Side-chain changes in a nanobody designed against YobR

The target was YobR, a putative N-acetyltransferase from Paenibacillus nuruki, possibly represented here by a single domain. The site comprised a helical face, adjoining strands and a nearby loop.

Target sequence: MGHSIAKLMSVNTLPKAYMTVYQANQPVACVIGVLDHDYMGIYDVITGAAYRRQGIAKMMLYHLMKWAQSQGASYTYLQVGENNQAAIQLYAGLGFEEVYRYWYRVLLEK

Starting nanobody: QVQLVESGGGLVQAGGSLRLSCAASGSTISKSYVGWYRQAPGKQRELVAAINELGFIMYADSVKGRFTLSRDNAKNTVYLQMNSLKPEDTAVYYCNVLSGRDYWGQGTQVTVSS

Numbering is sequential along each chain, without an antibody scheme. All structures were modelled, and all binding effects were predicted from those models rather than measured. Initially, the nanobody's CDR2 lay along target strand residues M19 to Q23, while CDR1, CDR3 and framework residues met the helix bearing target M59, Y62, H63 and K66. Each design altered the incumbent, the best binder up to that point, and was compared with it.

Design 1. F56->M replaced a CDR2 ring that packed against target V21, Q23, V28, Y51, Q54 and I56. The change was predicted to be deleterious, and no reliable binding mode emerged. Flexible methionine probably could not fill this largely hydrophobic pocket as a flat ring did.

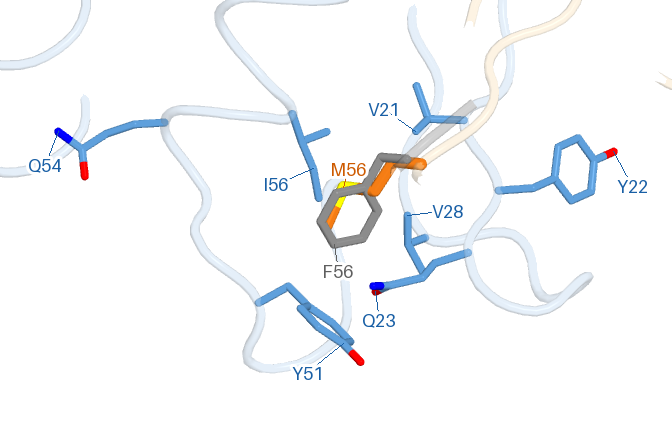
F56->M near target V21, Y51 and I56, with the old side chain gray, the new one orange and target residues blue. Here and below, any dashes link polar atoms that lie close in one sampled model; a bond that most other predictions lack is treated as absent in the text.

Design 2. N52->T altered a CDR2 residue resting on target M59, and D102->N neutralized a CDR3 carboxylate that hydrogen-bonded to target Y62 and formed a salt bridge with K66. The result was a predicted loss, with the binder's placement uncertain. Asparagine cannot form that salt bridge, although threonine's branching may also have contributed.

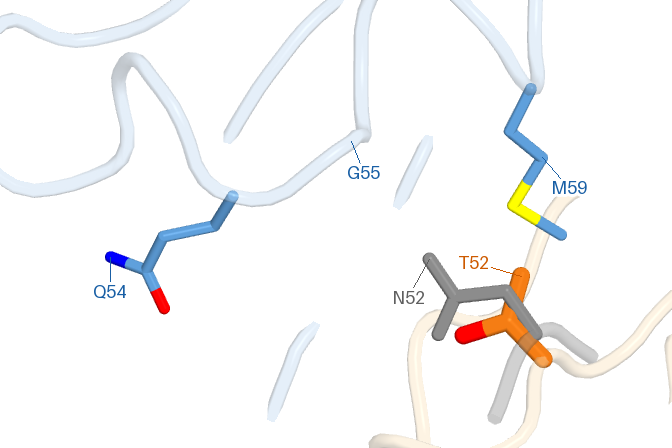
N52->T, overlaid on the earlier design's pose, near target Q54, G55 and M59.

Design 3. Y33->F in CDR1 and L98->K in CDR3 changed residues packing on target M59 and Y62, respectively. The pair was predicted to be neutral and was not kept. F33 touched target K58, M59 and Y62, K98 still lay against Y62, and binder W104 reached target K66. Lysine's hydrocarbon stem may have substituted for leucine.

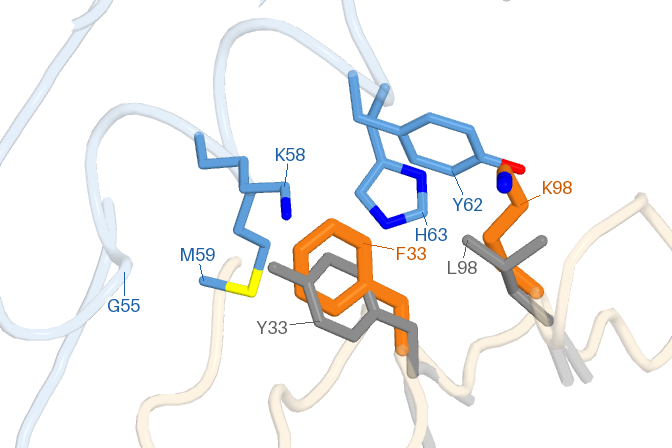
Y33->F and L98->K near target K58, M59 and Y62.

Design 4. G55->W enlarged a CDR2 residue that only grazed target Y22, while Y59->T replaced one that packed on Y22 and shared a backbone hydrogen bond with target T20. Together they were predicted to destabilize the complex, and the orientation was unresolved. Tryptophan may have strained a turn suited to glycine, but the effects were not separated.

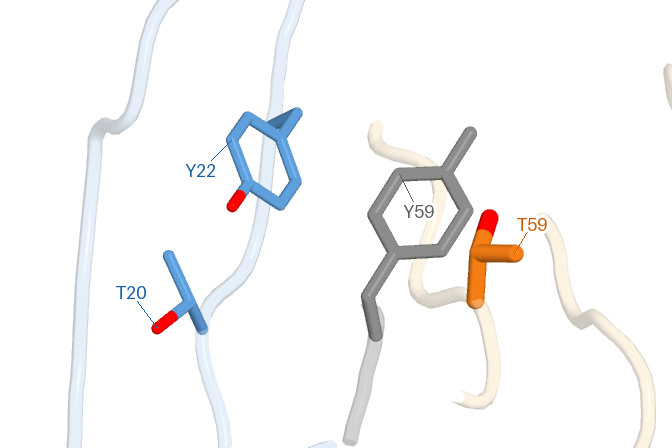
Y59->T beside target T20 and Y22.

Design 5. A50->M lengthened a CDR2 side chain facing target H63, and F56->H put a polar ring into the pocket around target V21 and I56. This was predicted to be deleterious, with no dependable model of the complex. Crowding at H63 and burial of histidine were both plausible causes.

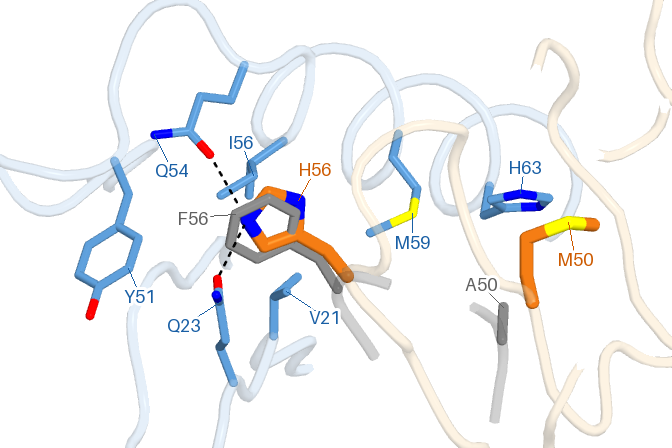
F56->H and A50->M near target V21, I56, M59 and H63.

Design 6. Y33->L exchanged the aromatic residue on target M59 for an aliphatic one. It was predicted to be beneficial and became the incumbent. L33 packed on both M59 and Y62, and binder N52 gained a hydrogen bond to the backbone of target Q54. Because phenylalanine had also reached Y62 in a neutral design, leucine's compact shape may have mattered more than that added contact.

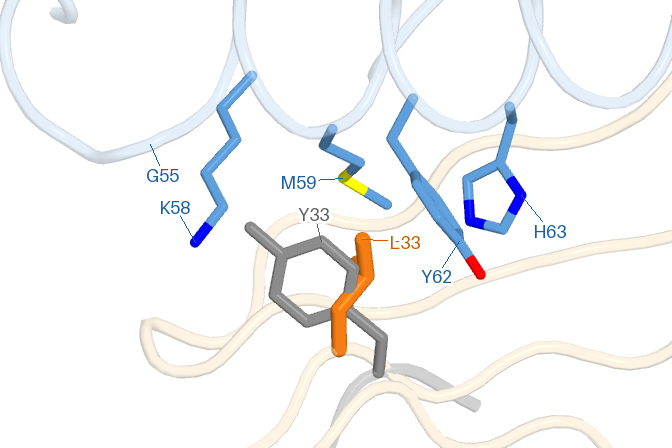
Y33->L near target M59, Y62 and H63.

Design 7. L33->R placed a charge at the position contacting target M59 and Y62, and D102->S removed the carboxylate engaging target Y62 and K66. A large loss was predicted, and the binder could not be positioned reliably. The pair added a cation and removed an anion near a lysine-bearing helix, probably an unfavorable combination.

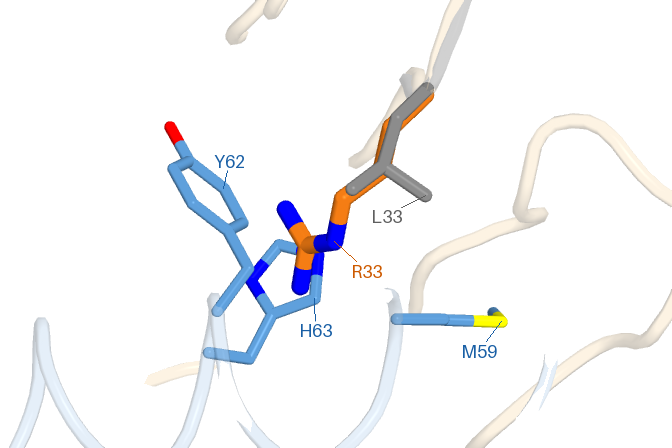
L33->R, overlaid on the earlier design's pose, near target M59, Y62 and H63.

Design 8. L33->S shortened the side chain on target M59 and Y62, while D102->E lengthened the acid bound to target Y62 and K66. The predicted effect was neutral, so the incumbent stood. S33 made no persistent contact and binder N52 lost its bond to target Q54, though binder Q44 touched target Q71. E102 kept the hydrogen bond and salt bridge and also packed on K66. Opposing effects may have cancelled.

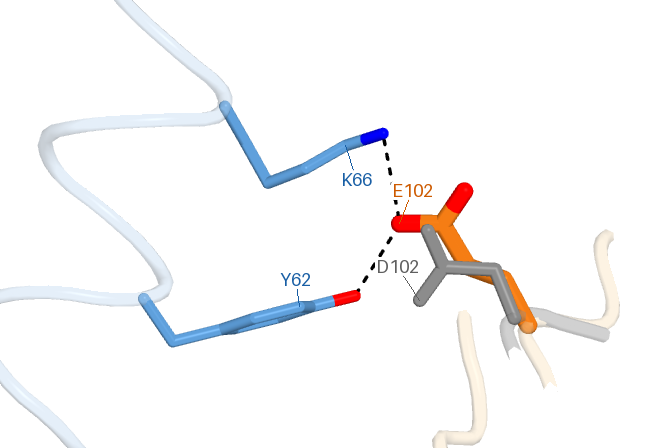
D102->E beside target Y62 and K66.

Design 9. L98->I moved the branch point of the CDR3 side chain lying on target Y62. The change was predicted to be neutral and was dropped. I98 still packed on Y62, and binder L33 additionally touched target H63. The tyrosine surface apparently accepted either isomer.

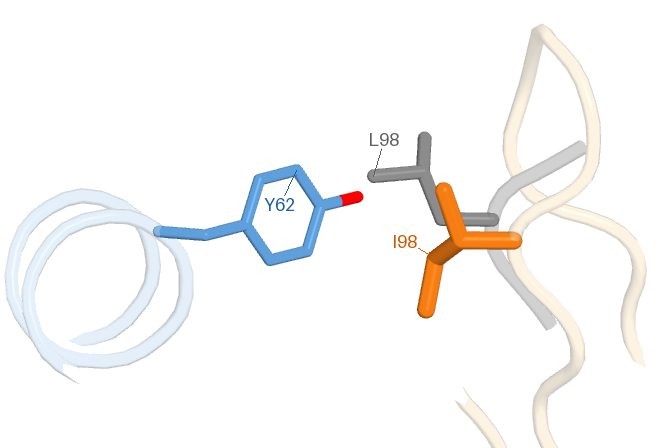
L98->I beside target Y62.

Design 10. F56->Y added a hydroxyl to the ring enclosed by target V21, V28, Y51 and I56, and D102->Q replaced the acid at target Y62 and K66 with an amide. The pair was predicted to destabilize the complex, for which no convincing arrangement was found. A buried hydroxyl, the missing charge or both could have been responsible.

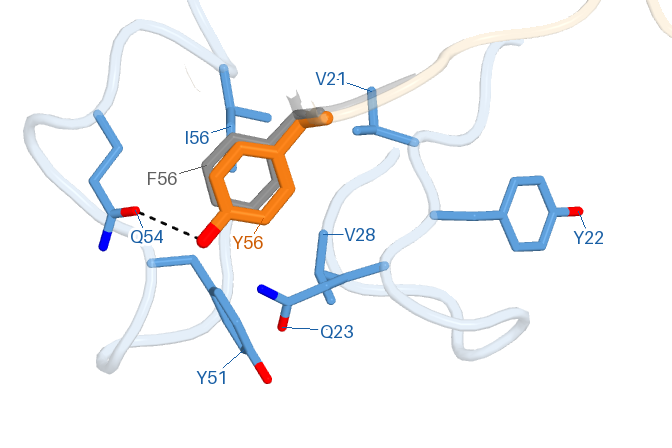
F56->Y near target V21, V28, Y51 and I56.

Design 11. L98->Y enlarged the residue on target Y62, and D102->E again extended the acid at target Y62 and K66, this time with L33 present. The predicted gain was large, and both changes were carried forward. Y98 packed on Y62 and target L94, while E102 kept its polar bonds and packed on Y62 and K66. Target K58 gained a contact with binder L33 and a salt bridge with binder E53. Binder N52 also bonded to the backbone of target G55, whereas binder Y59 left target Y22. Longer reach from CDR3 may have seated the binder better on the helix.

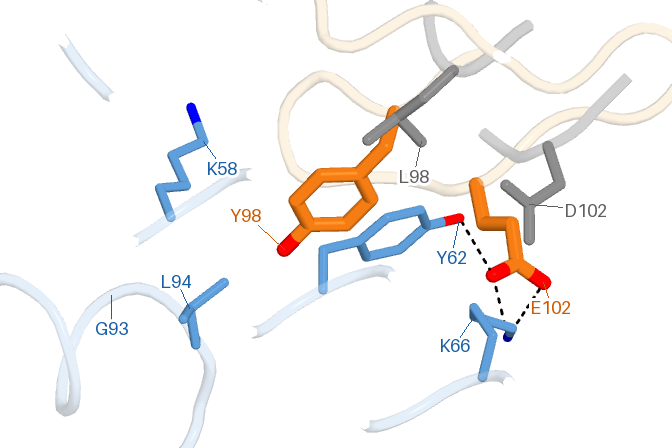
D102->E and L98->Y near target Y62, K66 and L94.

Design 12. L54->F changed a CDR2 residue touching target Q54, and Y98->F removed the hydroxyl from the ring on target Y62 and L94. The design was predicted to be neutral and was not adopted. F54 contacted target Q54 and G55, while F98 kept Y62 and traded L94 for K58. The hydroxyl therefore seemed dispensable.

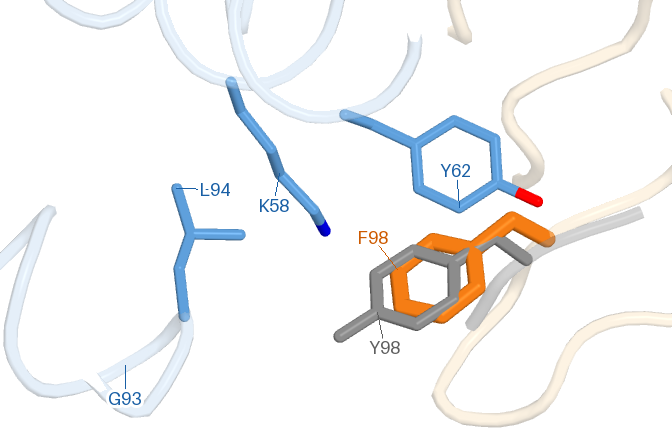
Y98->F near target K58, Y62 and L94.

Design 13. N52->L replaced the amide that bonded to the backbone of target Q54 and G55 and packed on M59, while Y98->L shrank the residue on target Y62 and L94. This was predicted to be strongly deleterious, leaving the binding geometry undetermined. Leucine's side chain cannot form hydrogen bonds, so it may have left the target backbone unsatisfied.

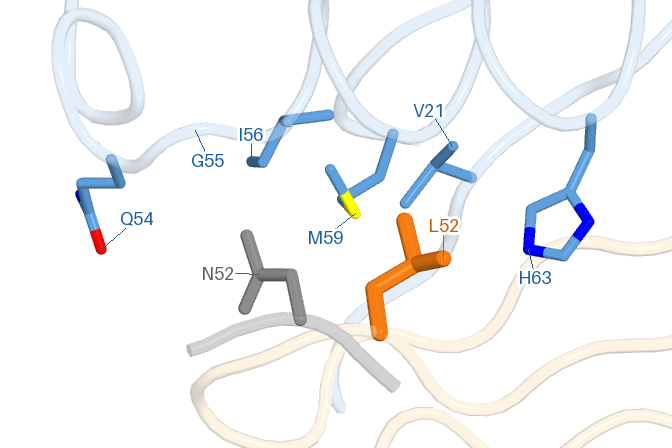
N52->L near target Q54, G55 and M59.

Design 14. E53->P removed the CDR2 acid paired with target K58. The predicted effect was neutral, and the incumbent was retained. P53 had no lasting target contact, suggesting that this salt bridge contributed little, as is common for ion pairs exposed to water.

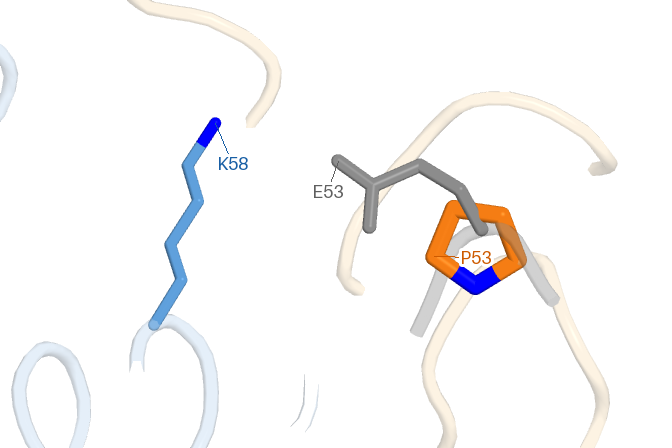
E53->P near target K58.

Design 15. Y98->L alone restored leucine at the position contacting target Y62 and L94. It was predicted to be neutral, and Y98 stayed. L98 touched only Y62, and the bonds from binder N52 to target G55 and from binder E53 to target K58 disappeared. Since this design differed from design 6 only by E102, glutamate probably supplied most of the gain in design 11. The result also implicated N52->L in the loss in design 13.

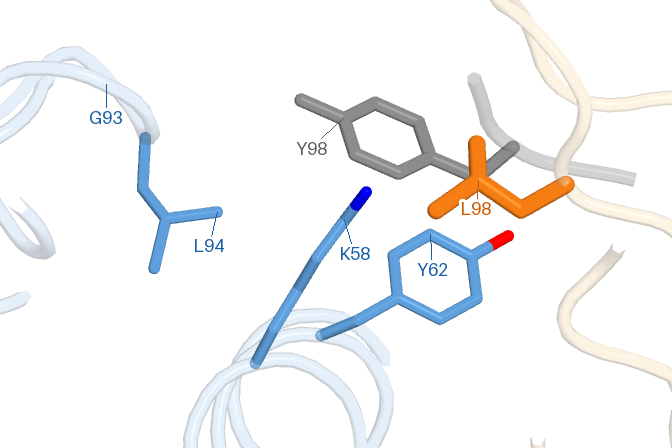
Y98->L near target K58, Y62 and L94.

Design 16. Y59->G in CDR2 and G100->D in CDR3 changed residues that had no consistent target contact in the incumbent. The pair was predicted to stabilize the complex and was kept. Neither new residue held a contact, but the backbone of binder S99 hydrogen-bonded to target K58. Binder L33 and E53 lost their contacts with K58, and binder N52 its bond to target G55. The contacts did not explain the gain, and neither change was tested alone.

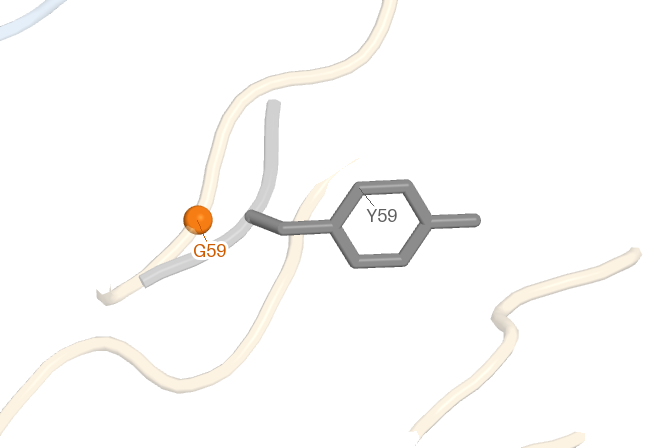
Y59->G, with no target residue close enough to be drawn.

Design 16 was the best overall, carrying Y33->L, Y59->G, L98->Y, G100->D and D102->E. Its predicted gain over the start was large, and its modelled interface was moderately confident.

Final nanobody: QVQLVESGGGLVQAGGSLRLSCAASGSTISKSLVGWYRQAPGKQRELVAAINELGFIMGADSVKGRFTLSRDNAKNTVYLQMNSLKPEDTAVYYCNVYSDREYWGQGTQVTVSS

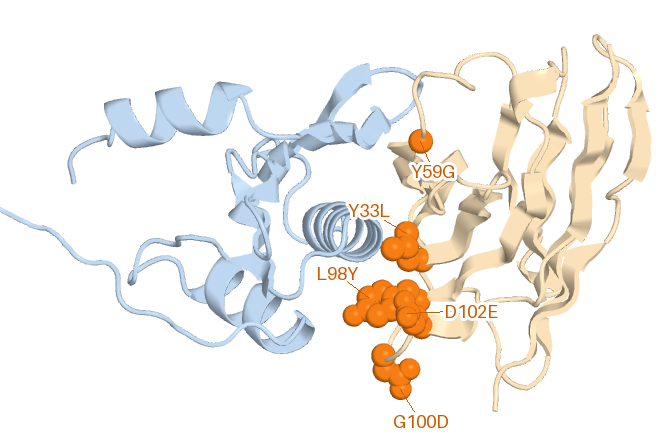
The final complex, with the target pale blue, the binder pale orange and side chains differing from the start as orange spheres.

The predictions favored phenylalanine at binder position 56, in the pocket around target V21, V28, Y51 and I56, and asparagine at 52, against the target Q54 backbone. Along the helix, they favored leucine at binder 33 on target M59 and Y62, and an acid at binder 102, preferably glutamate, engaging target Y62 and K66. Binder 98 tolerated aliphatic or aromatic packing on Y62, and positions 53 and 54 appeared permissive. Binder I57 paired with the backbone of target Y22, M58 packed between strand and helix, and Y37 bonded to target H63, although none of these was varied.

The predictions argued against replacing F56 or N52, or removing the charge at 102. Arginine at 33 and added bulk at 50 or 55 also appeared in predicted losses. Apart from F56->M, all these warnings rested on paired changes.